# Nanobody variants against a hemerythrin-like protein

The target is a hemerythrin-like domain-containing protein from the Telluria group.

Target sequence: METRKRHAALFDALTRLTHVPDAHVAKGLLELTEAIEFEFRLADERMEAAGCPGLHAQREWRARMLGALHRAAPSATSGNMRDIRHMVAMLPYWLYDHFSTIEAVLPANHPACPATVWH

Starting nanobody, numbered sequentially along the chain: QVQLQESGGGLVQPGGSLRLSCTASESILSLATVGWYRQISGKERELVARIIILLDITDYSDSVKGRFTITRDNTKNTVYLQMNSLKRGDTAVYYCNARKPYDGGLVDIWGQGTQVTVSS

Predicted complex (target, then binder):
């Protein structure tokens, strides 16, 4: 499945961003934001196609996350680097949690679609 | 070893309000998410409301959206759940949850729970 491969590449890139020099953080964050947006669009399409409940709330959450990331990139160039570094360090955990929730809702490994049956 | 202490549960009439508090033993800024789950008798524990503190991003279940509000006070390391327009179906044990980064993953941390009863 290509999703696992793309997600692995995304998380590897997130890890690398935590180690780049300050001068490169803003550009790296912008590039990762574009990759995150692509993955969010695929998640929206998958959930819509499956008819899973909670799609609307998930779309709203993803939109707010993208908004926060787009606002952060200019801050990295304005010298508020401590807050940007804190956000970048937490970003892999927020995304991992989000994608894990989607996998629990989307896969039909069990007869029911809601994540509560899976767990 | 983060610890969560809930308070504010109790008995209330339909249409009433309650405010739950969850205080963490360390900075809530170090937690990936903080939120509230509930367990209605005979059912699985379900998400009620959740917040990413650093980004002020909130997430609500459909059943409580518009009636419940999650907020925070970073100086007190406390997250609140304001519950308005309570219904009998809101009767449950409410648990505070935090998800904390731990050695390459996330660990769920749970409070002991607080009973909310909406009586006729």
């Amino acid at each position: 499945m290509e999703t696992r491969k793309r997600h692995a590449a995304l998380f590897d890139a997130l890890t690398r961003l935590t180690h780049v020099p300050d001068a490169h953080v803003a550009k790296g964050l912008l590039e990762l934001t574009e990759a995150i947006e692509f993955e969010f669009r695929l998640a929206d399409e998958r959930m819509e196609a499956a008819g899973c409940p909670g799609l609307h709330a998930q779309r709203e959450w993803r939109a707010r996350m993208l908004g926060a990331l787009h606002r952060a990139a200019p801050s990295a160039t304005s010298g508020n680097m401590r807050d940007i570094r804190h956000m970048v360090a937490m970003l892999p955990y927020w995304l991992y949690d989000h994608f894990s929730t989607i996998e629990a809702v989307l896969p039909a490994n069990h007869p029911a679609c809601p994540a509560t049956v899976w767990h | 070893q983060v610890q969560l202490q809930e308070s504010g549960g109790g008995l209330v009439q339909p249409g009433g309000s309650l405010r739950l508090s969850c205080t963490a033993s360390e900075s809530i800024l170090s937690l990936a998410t903080v939120g509230w789950y509930r367990q209605i008798s005979g059912k699985e524990r379900e998400l009620v409301a959740r917040i990413i503190i650093l980004l002020d991003i909130t997430d609500y279940s459909d059943s409580v959206k518009g009636r419940f509000t999650i907020t925070r006070d970073n100086t007190k390391n406390t997250v609140y759940l304001q519950m308005n327009s309570l219904k009998r179906g809101d009767t449950a044990v409410y648990y505070c949850n935090a998800r904390k980064p731990y050695d390459g993953g996330l660990v769920d941390i749970w409070g002991q729970g607080t009973q909310v009863t909406v009586s006729s």

All structures and binding effects described here are computed predictions, not measurements.

## 1. Positions 50 and 106

Swapping the binder's arginine 50 to tyrosine and leucine 106 to tyrosine gives a much poorer predicted binder. In the parent sequence, Arg50 in CDR2 forms a salt bridge with the target's Asp97, while Leu106 in CDR3 rests against the target's Tyr93 and Asp97. The variant has no reliable binding mode. Two rigid rings may crowd this patch, but their effects cannot be separated.

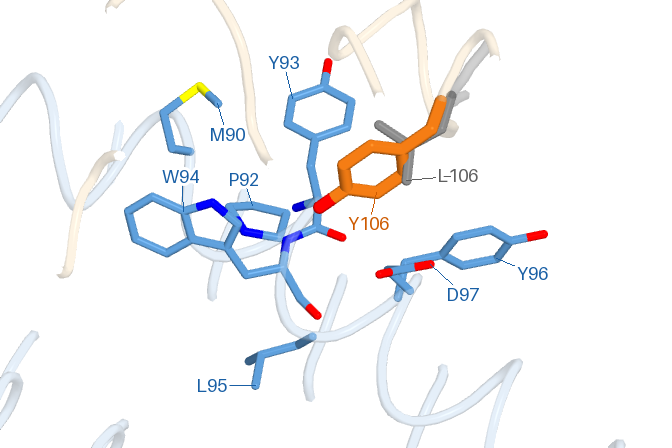
Leucine 106 to tyrosine near the target's Tyr93, Tyr96 and Asp97, with the old side chain gray, the new one orange and target residues blue. The close-ups each come from a single predicted structure, whose polar contacts are dashed; the description keeps to bonds found in a majority of the models.

## 2. Position 55

With leucine 55 to phenylalanine in CDR2, the modelled interaction gets far weaker. The binder's Leu55 nestles among the target's Met65, Ala68, Met87 and Trp94, a hydrophobic cluster formed by helical residues. Phenylalanine is also hydrophobic, yet no convincing complex emerges, which suggests that the site cannot take a larger, flat side chain.

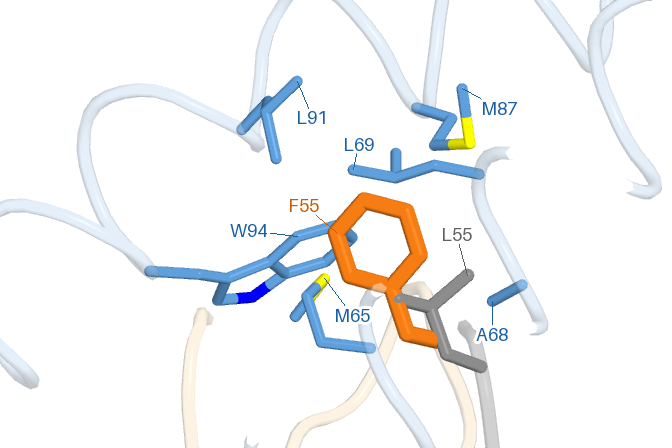
Leucine 55 to phenylalanine among the target's Met65, Ala68, Met87 and Trp94.

## 3. Position 54

Leucine 54 to methionine, also in CDR2, is expected to leave affinity about the same. Leucine lies against the target's His86, Met90 and Trp94. Methionine keeps His86 and Trp94 and trades Met90 for Met87, so a flexible nonpolar chain of similar size apparently serves equally well. The parent sequence is kept.

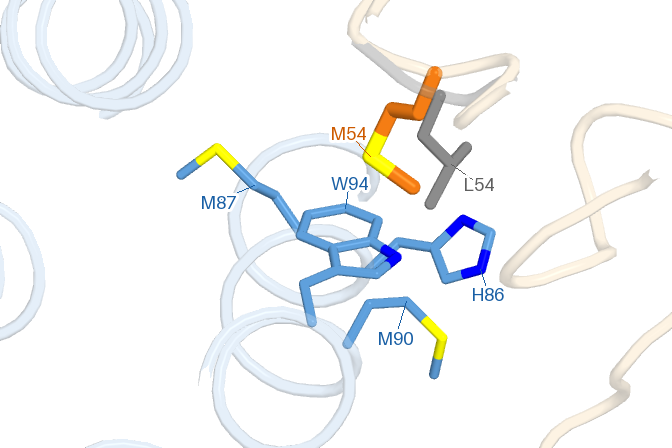
Leucine 54 to methionine beside the target's His86, Met87, Met90 and Trp94.

## 4. Position 101

The variant with proline 101 to leucine is expected to be a much weaker binder. Pro101 in CDR3 presses against the target's Met90 and Tyr93, and with leucine the binder's placement becomes uncertain. Proline offers a compact nonpolar ring and restricts the backbone, so the swap may disturb both the local fit and the loop's shape.

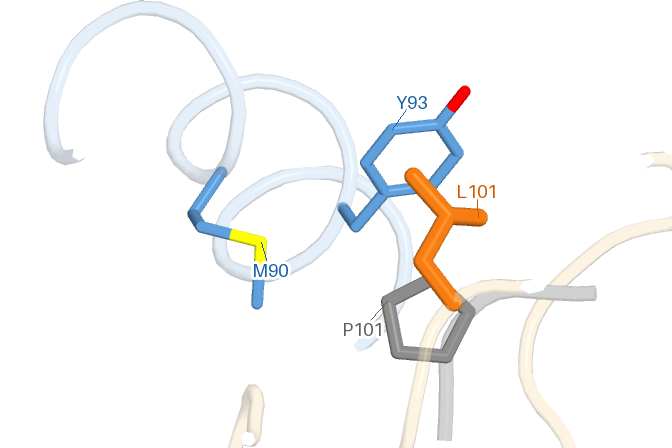
Proline 101 to leucine next to the target's Met90 and Tyr93.

## 5. Positions 59 and 99

Together, aspartate 59 to asparagine in CDR2 and arginine 99 to tyrosine in CDR3 are expected to reduce affinity. The binder's Asp59 only grazes the target's Ala57, whereas Asn59 hydrogen-bonds to the target's Trp61 and leans on its Trp118. The binder's Arg99 lies against the target's Asp97 and forms a salt bridge with it, while Tyr99 contacts the target's Tyr93 instead. The new contacts seem not to repay the lost charge pair.

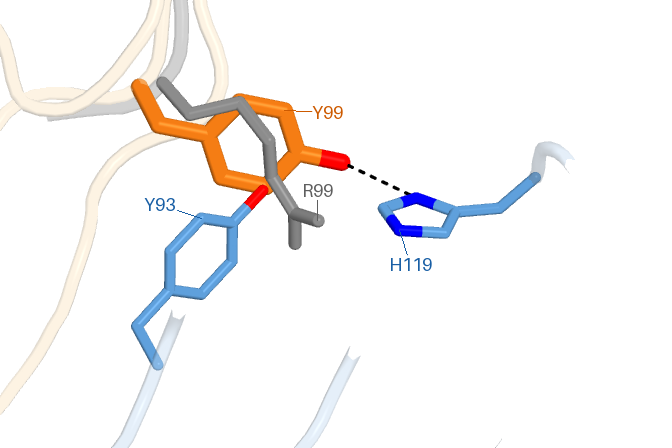
Arginine 99 to tyrosine near the target's Tyr93 and His119.

## 6. Positions 52 and 101

The modelled interaction weakens sharply when isoleucine 52 to leucine is paired with proline 101 to alanine. Ile52 in CDR2 contacts the target's Trp61 and Trp94, and Pro101 contacts its Met90 and Tyr93. The variant yields no dependable complex. Losing the proline could be enough, given variant 4, but the altered branching at position 52 may also matter.

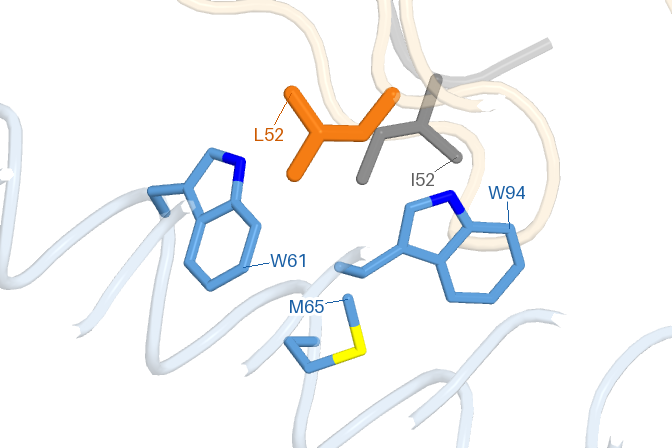
Isoleucine 52 to leucine near the target's Trp61, Met65 and Trp94.

## 7. Position 99

On its own, arginine 99 to tyrosine makes a far poorer predicted binder. A neutral ring cannot reproduce the salt bridge to the target's Asp97, and no credible binding mode remains. This supports a need for positive charge here. It also suggests that the binder's Asn59 softens the loss in variant 5.

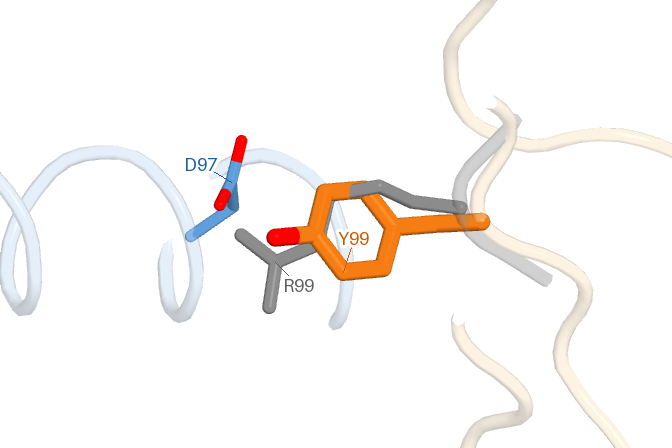
Arginine 99 to tyrosine opposite the target's Asp97.

## 8. Position 50

Predicted affinity is essentially unchanged by arginine 50 to lysine. The salt bridge to the target's Asp97 gives way to a glancing contact, although the side chain stays positive. This particular bridge therefore seems dispensable, at least while a basic residue remains nearby. The parent sequence retains arginine.

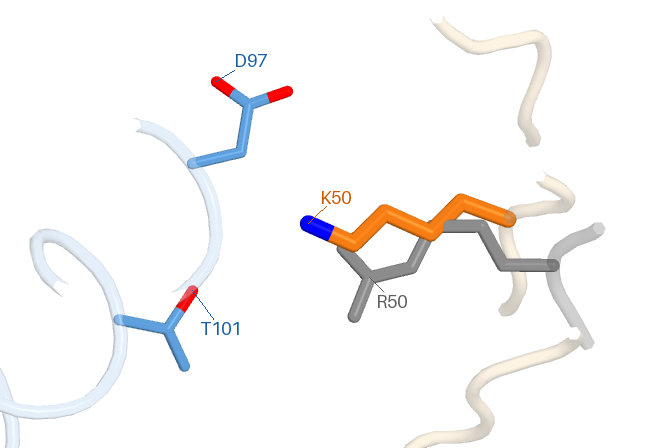
Arginine 50 to lysine near the target's Asp97 and Thr101.

## 9. Position 104

Glycine 104 to asparagine in CDR3 is expected to enhance affinity. Neither residue makes a lasting contact with the target, so the contacts do not explain the gain. Replacing a flexible glycine might help the loop hold its bound shape. This variant becomes the parent sequence.

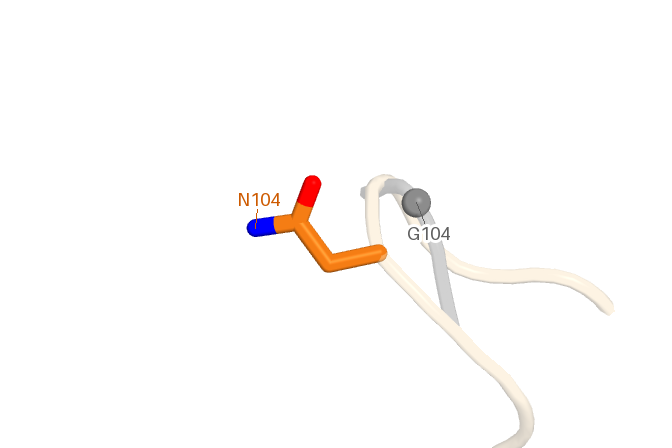
Glycine 104 to asparagine, with no target residue close enough to be drawn.

## 10. Position 29

Leucine 29 to proline in CDR1 gives a much poorer predicted binder. Leu29 only brushes the target's His86, yet the variant cannot be placed on the target with any certainty. So light a contact hardly explains the loss. Proline removes a backbone hydrogen-bond donor and limits the angles available to the chain, which may distort the loop.

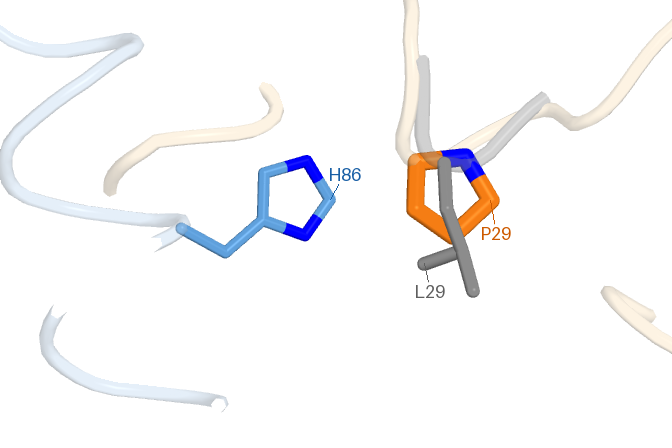
Leucine 29 to proline beside the target's His86.

## 11. Positions 54 and 106

Combining leucine 54 to aspartate with leucine 106 to methionine is expected to reduce affinity greatly. In the current parent sequence, Leu54 sits against the target's His86, Met87 and Trp94, and Leu106 against its Tyr93 and Asp97. The variant has no well-defined complex. A carboxylate in the largely nonpolar setting of position 54 is a plausible cause, since it must shed water to fit there, but the methionine may contribute.

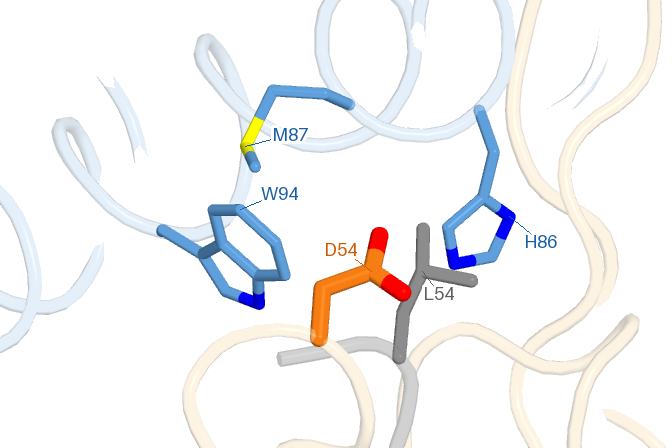
Leucine 54 to aspartate near the target's His86, Met87 and Trp94.

## 12. Positions 52 and 102

A variant carrying isoleucine 52 to aspartate and tyrosine 102 to arginine is expected to be a far weaker binder. Ile52 contacts the target's Trp61 and Trp94, while Tyr102 in CDR3 has only a marginal contact with the target's Tyr93. With both positions charged, no trustworthy binding mode appears. Burying a negative charge against two tryptophans is probably costly, though neither swap is tested alone.

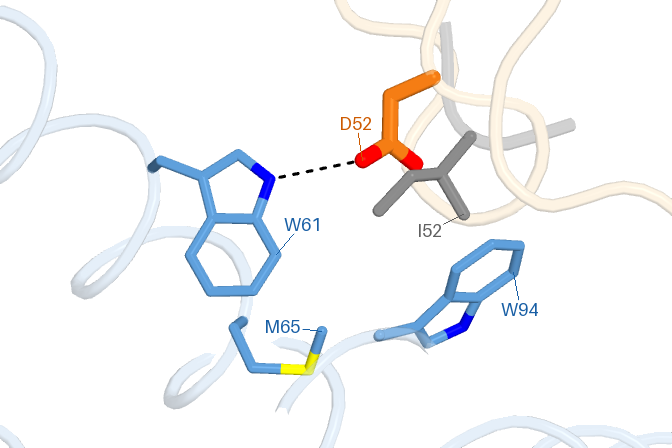
Isoleucine 52 to aspartate near the target's Trp61, Met65 and Trp94.

## 13. Position 32

After alanine 32 to serine in CDR1, the modelled interaction is much weaker. Ala32 hydrogen-bonds to the target's Trp94 through its backbone, and the serine variant lacks a reliable placement. Serine has the same backbone atoms, so any effect on that bond would be indirect. The added hydroxyl may crowd a tight spot or shift the loop.

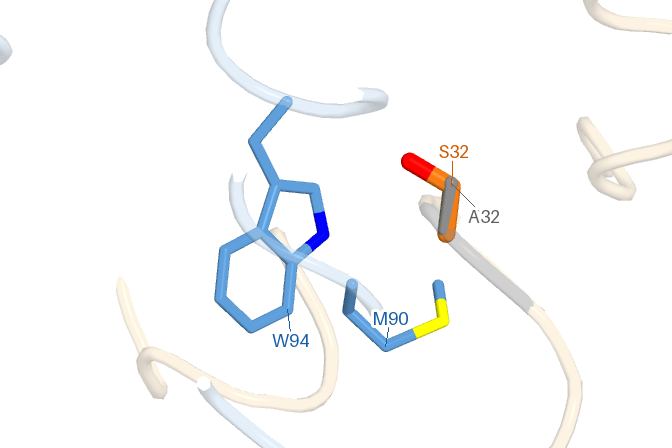
Alanine 32 to serine next to the target's Met90 and Trp94.

## 14. Positions 52 and 106

Isoleucine 52 to valine together with leucine 106 to tyrosine produces a far poorer predicted binder. Valine offers less surface to the target's Trp61 and Trp94, and tyrosine adds bulk where leucine meets the target's Tyr93 and Asp97. No convincing complex results. The binder's Tyr106 also appears in variant 1, which makes it a suspect without isolating it.

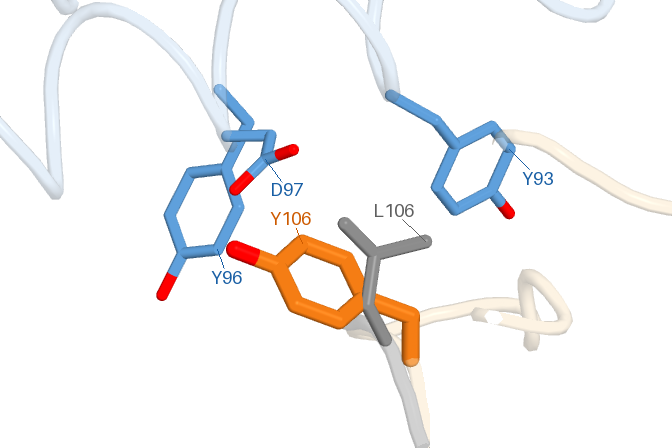
Leucine 106 to tyrosine beside the target's Tyr93, Tyr96 and Asp97.

## 15. Position 33

With threonine 33 to isoleucine in CDR1, the nanobody is expected to be a stronger binder. Threonine has no persistent target contact, whereas isoleucine reaches the target's Asp97. The salt bridge from the binder's Arg50 to Asp97, missing from the parent sequence's model at this stage, also returns. The larger nonpolar side chain may fill a gap and partly shield the charge pair from water. The swap is carried forward alongside Asn104.

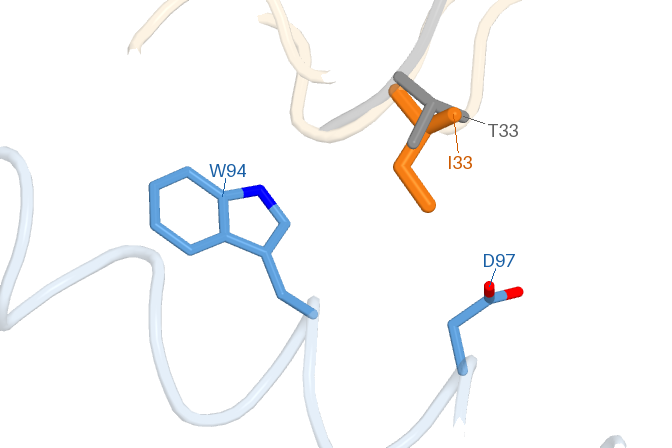
Threonine 33 to isoleucine near the target's Trp94 and Asp97.

## 16. Positions 52 and 105

The modelled interaction gets stronger with isoleucine 52 to threonine and glycine 105 to threonine. Ile52 makes nonpolar contacts with the target's Trp61 and Trp94, while Thr52 stays against Trp94 and hydrogen-bonds to Trp61. In CDR3, Gly105 scarcely meets the target's Tyr93, whereas Thr105 both rests on the target's Tyr96 and hydrogen-bonds to it.

Threonine's methyl and hydroxyl groups plausibly suit these aromatic residues, which have nonpolar faces and polar edges. The gain cannot be assigned to either swap alone, and both enter the parent sequence.

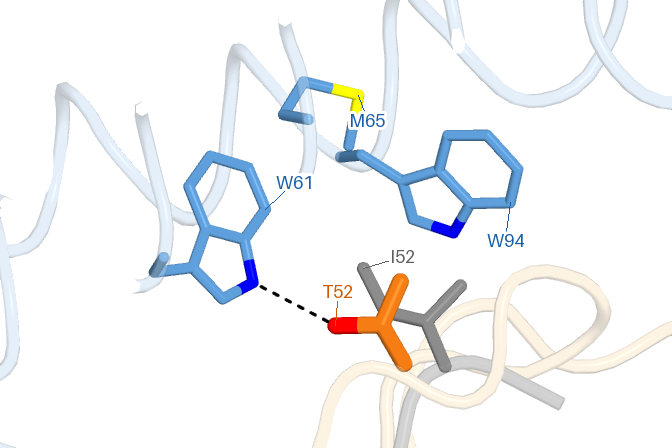
Isoleucine 52 to threonine near the target's Trp61, Met65 and Trp94.

## 17. Position 32

Applied to the updated parent sequence, alanine 32 to serine is expected to reduce affinity. The backbone hydrogen bond to the target's Trp94 is lost, and the binder adopts a different pose in which Ser32 only skims the target's Lys27 and Glu31. Together with variant 13, this suggests that the original site tolerates a hydroxyl here poorly. Alanine stays.

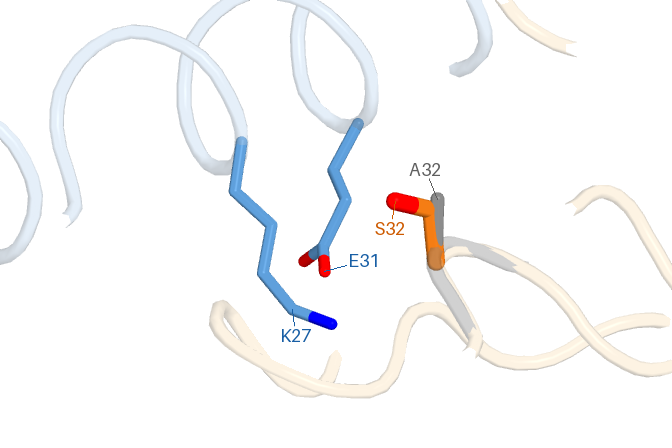
Alanine 32 to serine with the target's Lys27 and Glu31.

## The best design

Variant 16 is the best overall and a far better predicted binder than the starting nanobody, with a confidently modelled interface. It carries glycine 104 to asparagine, threonine 33 to isoleucine, isoleucine 52 to threonine and glycine 105 to threonine.

Final sequence: QVQLQESGGGLVQPGGSLRLSCTASESILSLAIVGWYRQISGKERELVARITILLDITDYSDSVKGRFTITRDNTKNTVYLQMNSLKRGDTAVYYCNARKPYDNTLVDIWGQGTQVTVSS

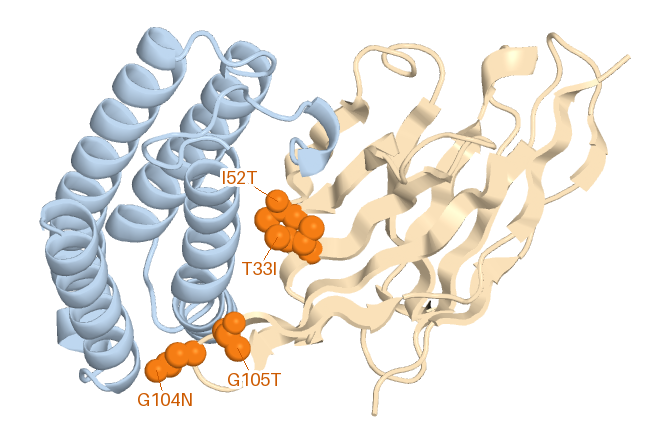
The whole final complex, with the target pale blue, the binder pale orange and side chains that differ from the start as orange spheres.

## What the target wants from a binder

The predictions favor aliphatic side chains on the helical surface around the target's Trp94. The binder's Leu55 fits among the target's Met65, Ala68, Met87 and Trp94, and binder position 54 accepts leucine or methionine. The binder's Ile57, never varied, covers the target's Trp61, Arg64 and Met65. Proline is preferred at binder position 101, against the target's Met90 and Tyr93.

At the target's Asp97, the models favor the binder's Arg99 as a charge partner, arginine or lysine at position 50, and the nonpolar Ile33 and Leu106 alongside. Threonines at binder positions 52 and 105, favored as a pair, supply hydrogen bonds to the target's Trp61 and Tyr96.

Loop backbones also contribute: the binder's Leu29, Ala32 and Asp103 make backbone hydrogen bonds to the target's His86, Trp94 and Tyr93, respectively. Asparagine is preferred over glycine at binder position 104 despite having no steady target contact.

The predictions argue against proline at binder position 29, serine at 32, phenylalanine at 55, tyrosine at 99 and leucine at 101. Aspartate at 52 or 54 and tyrosine at 106 also look unfavorable, although that evidence comes only from paired swaps.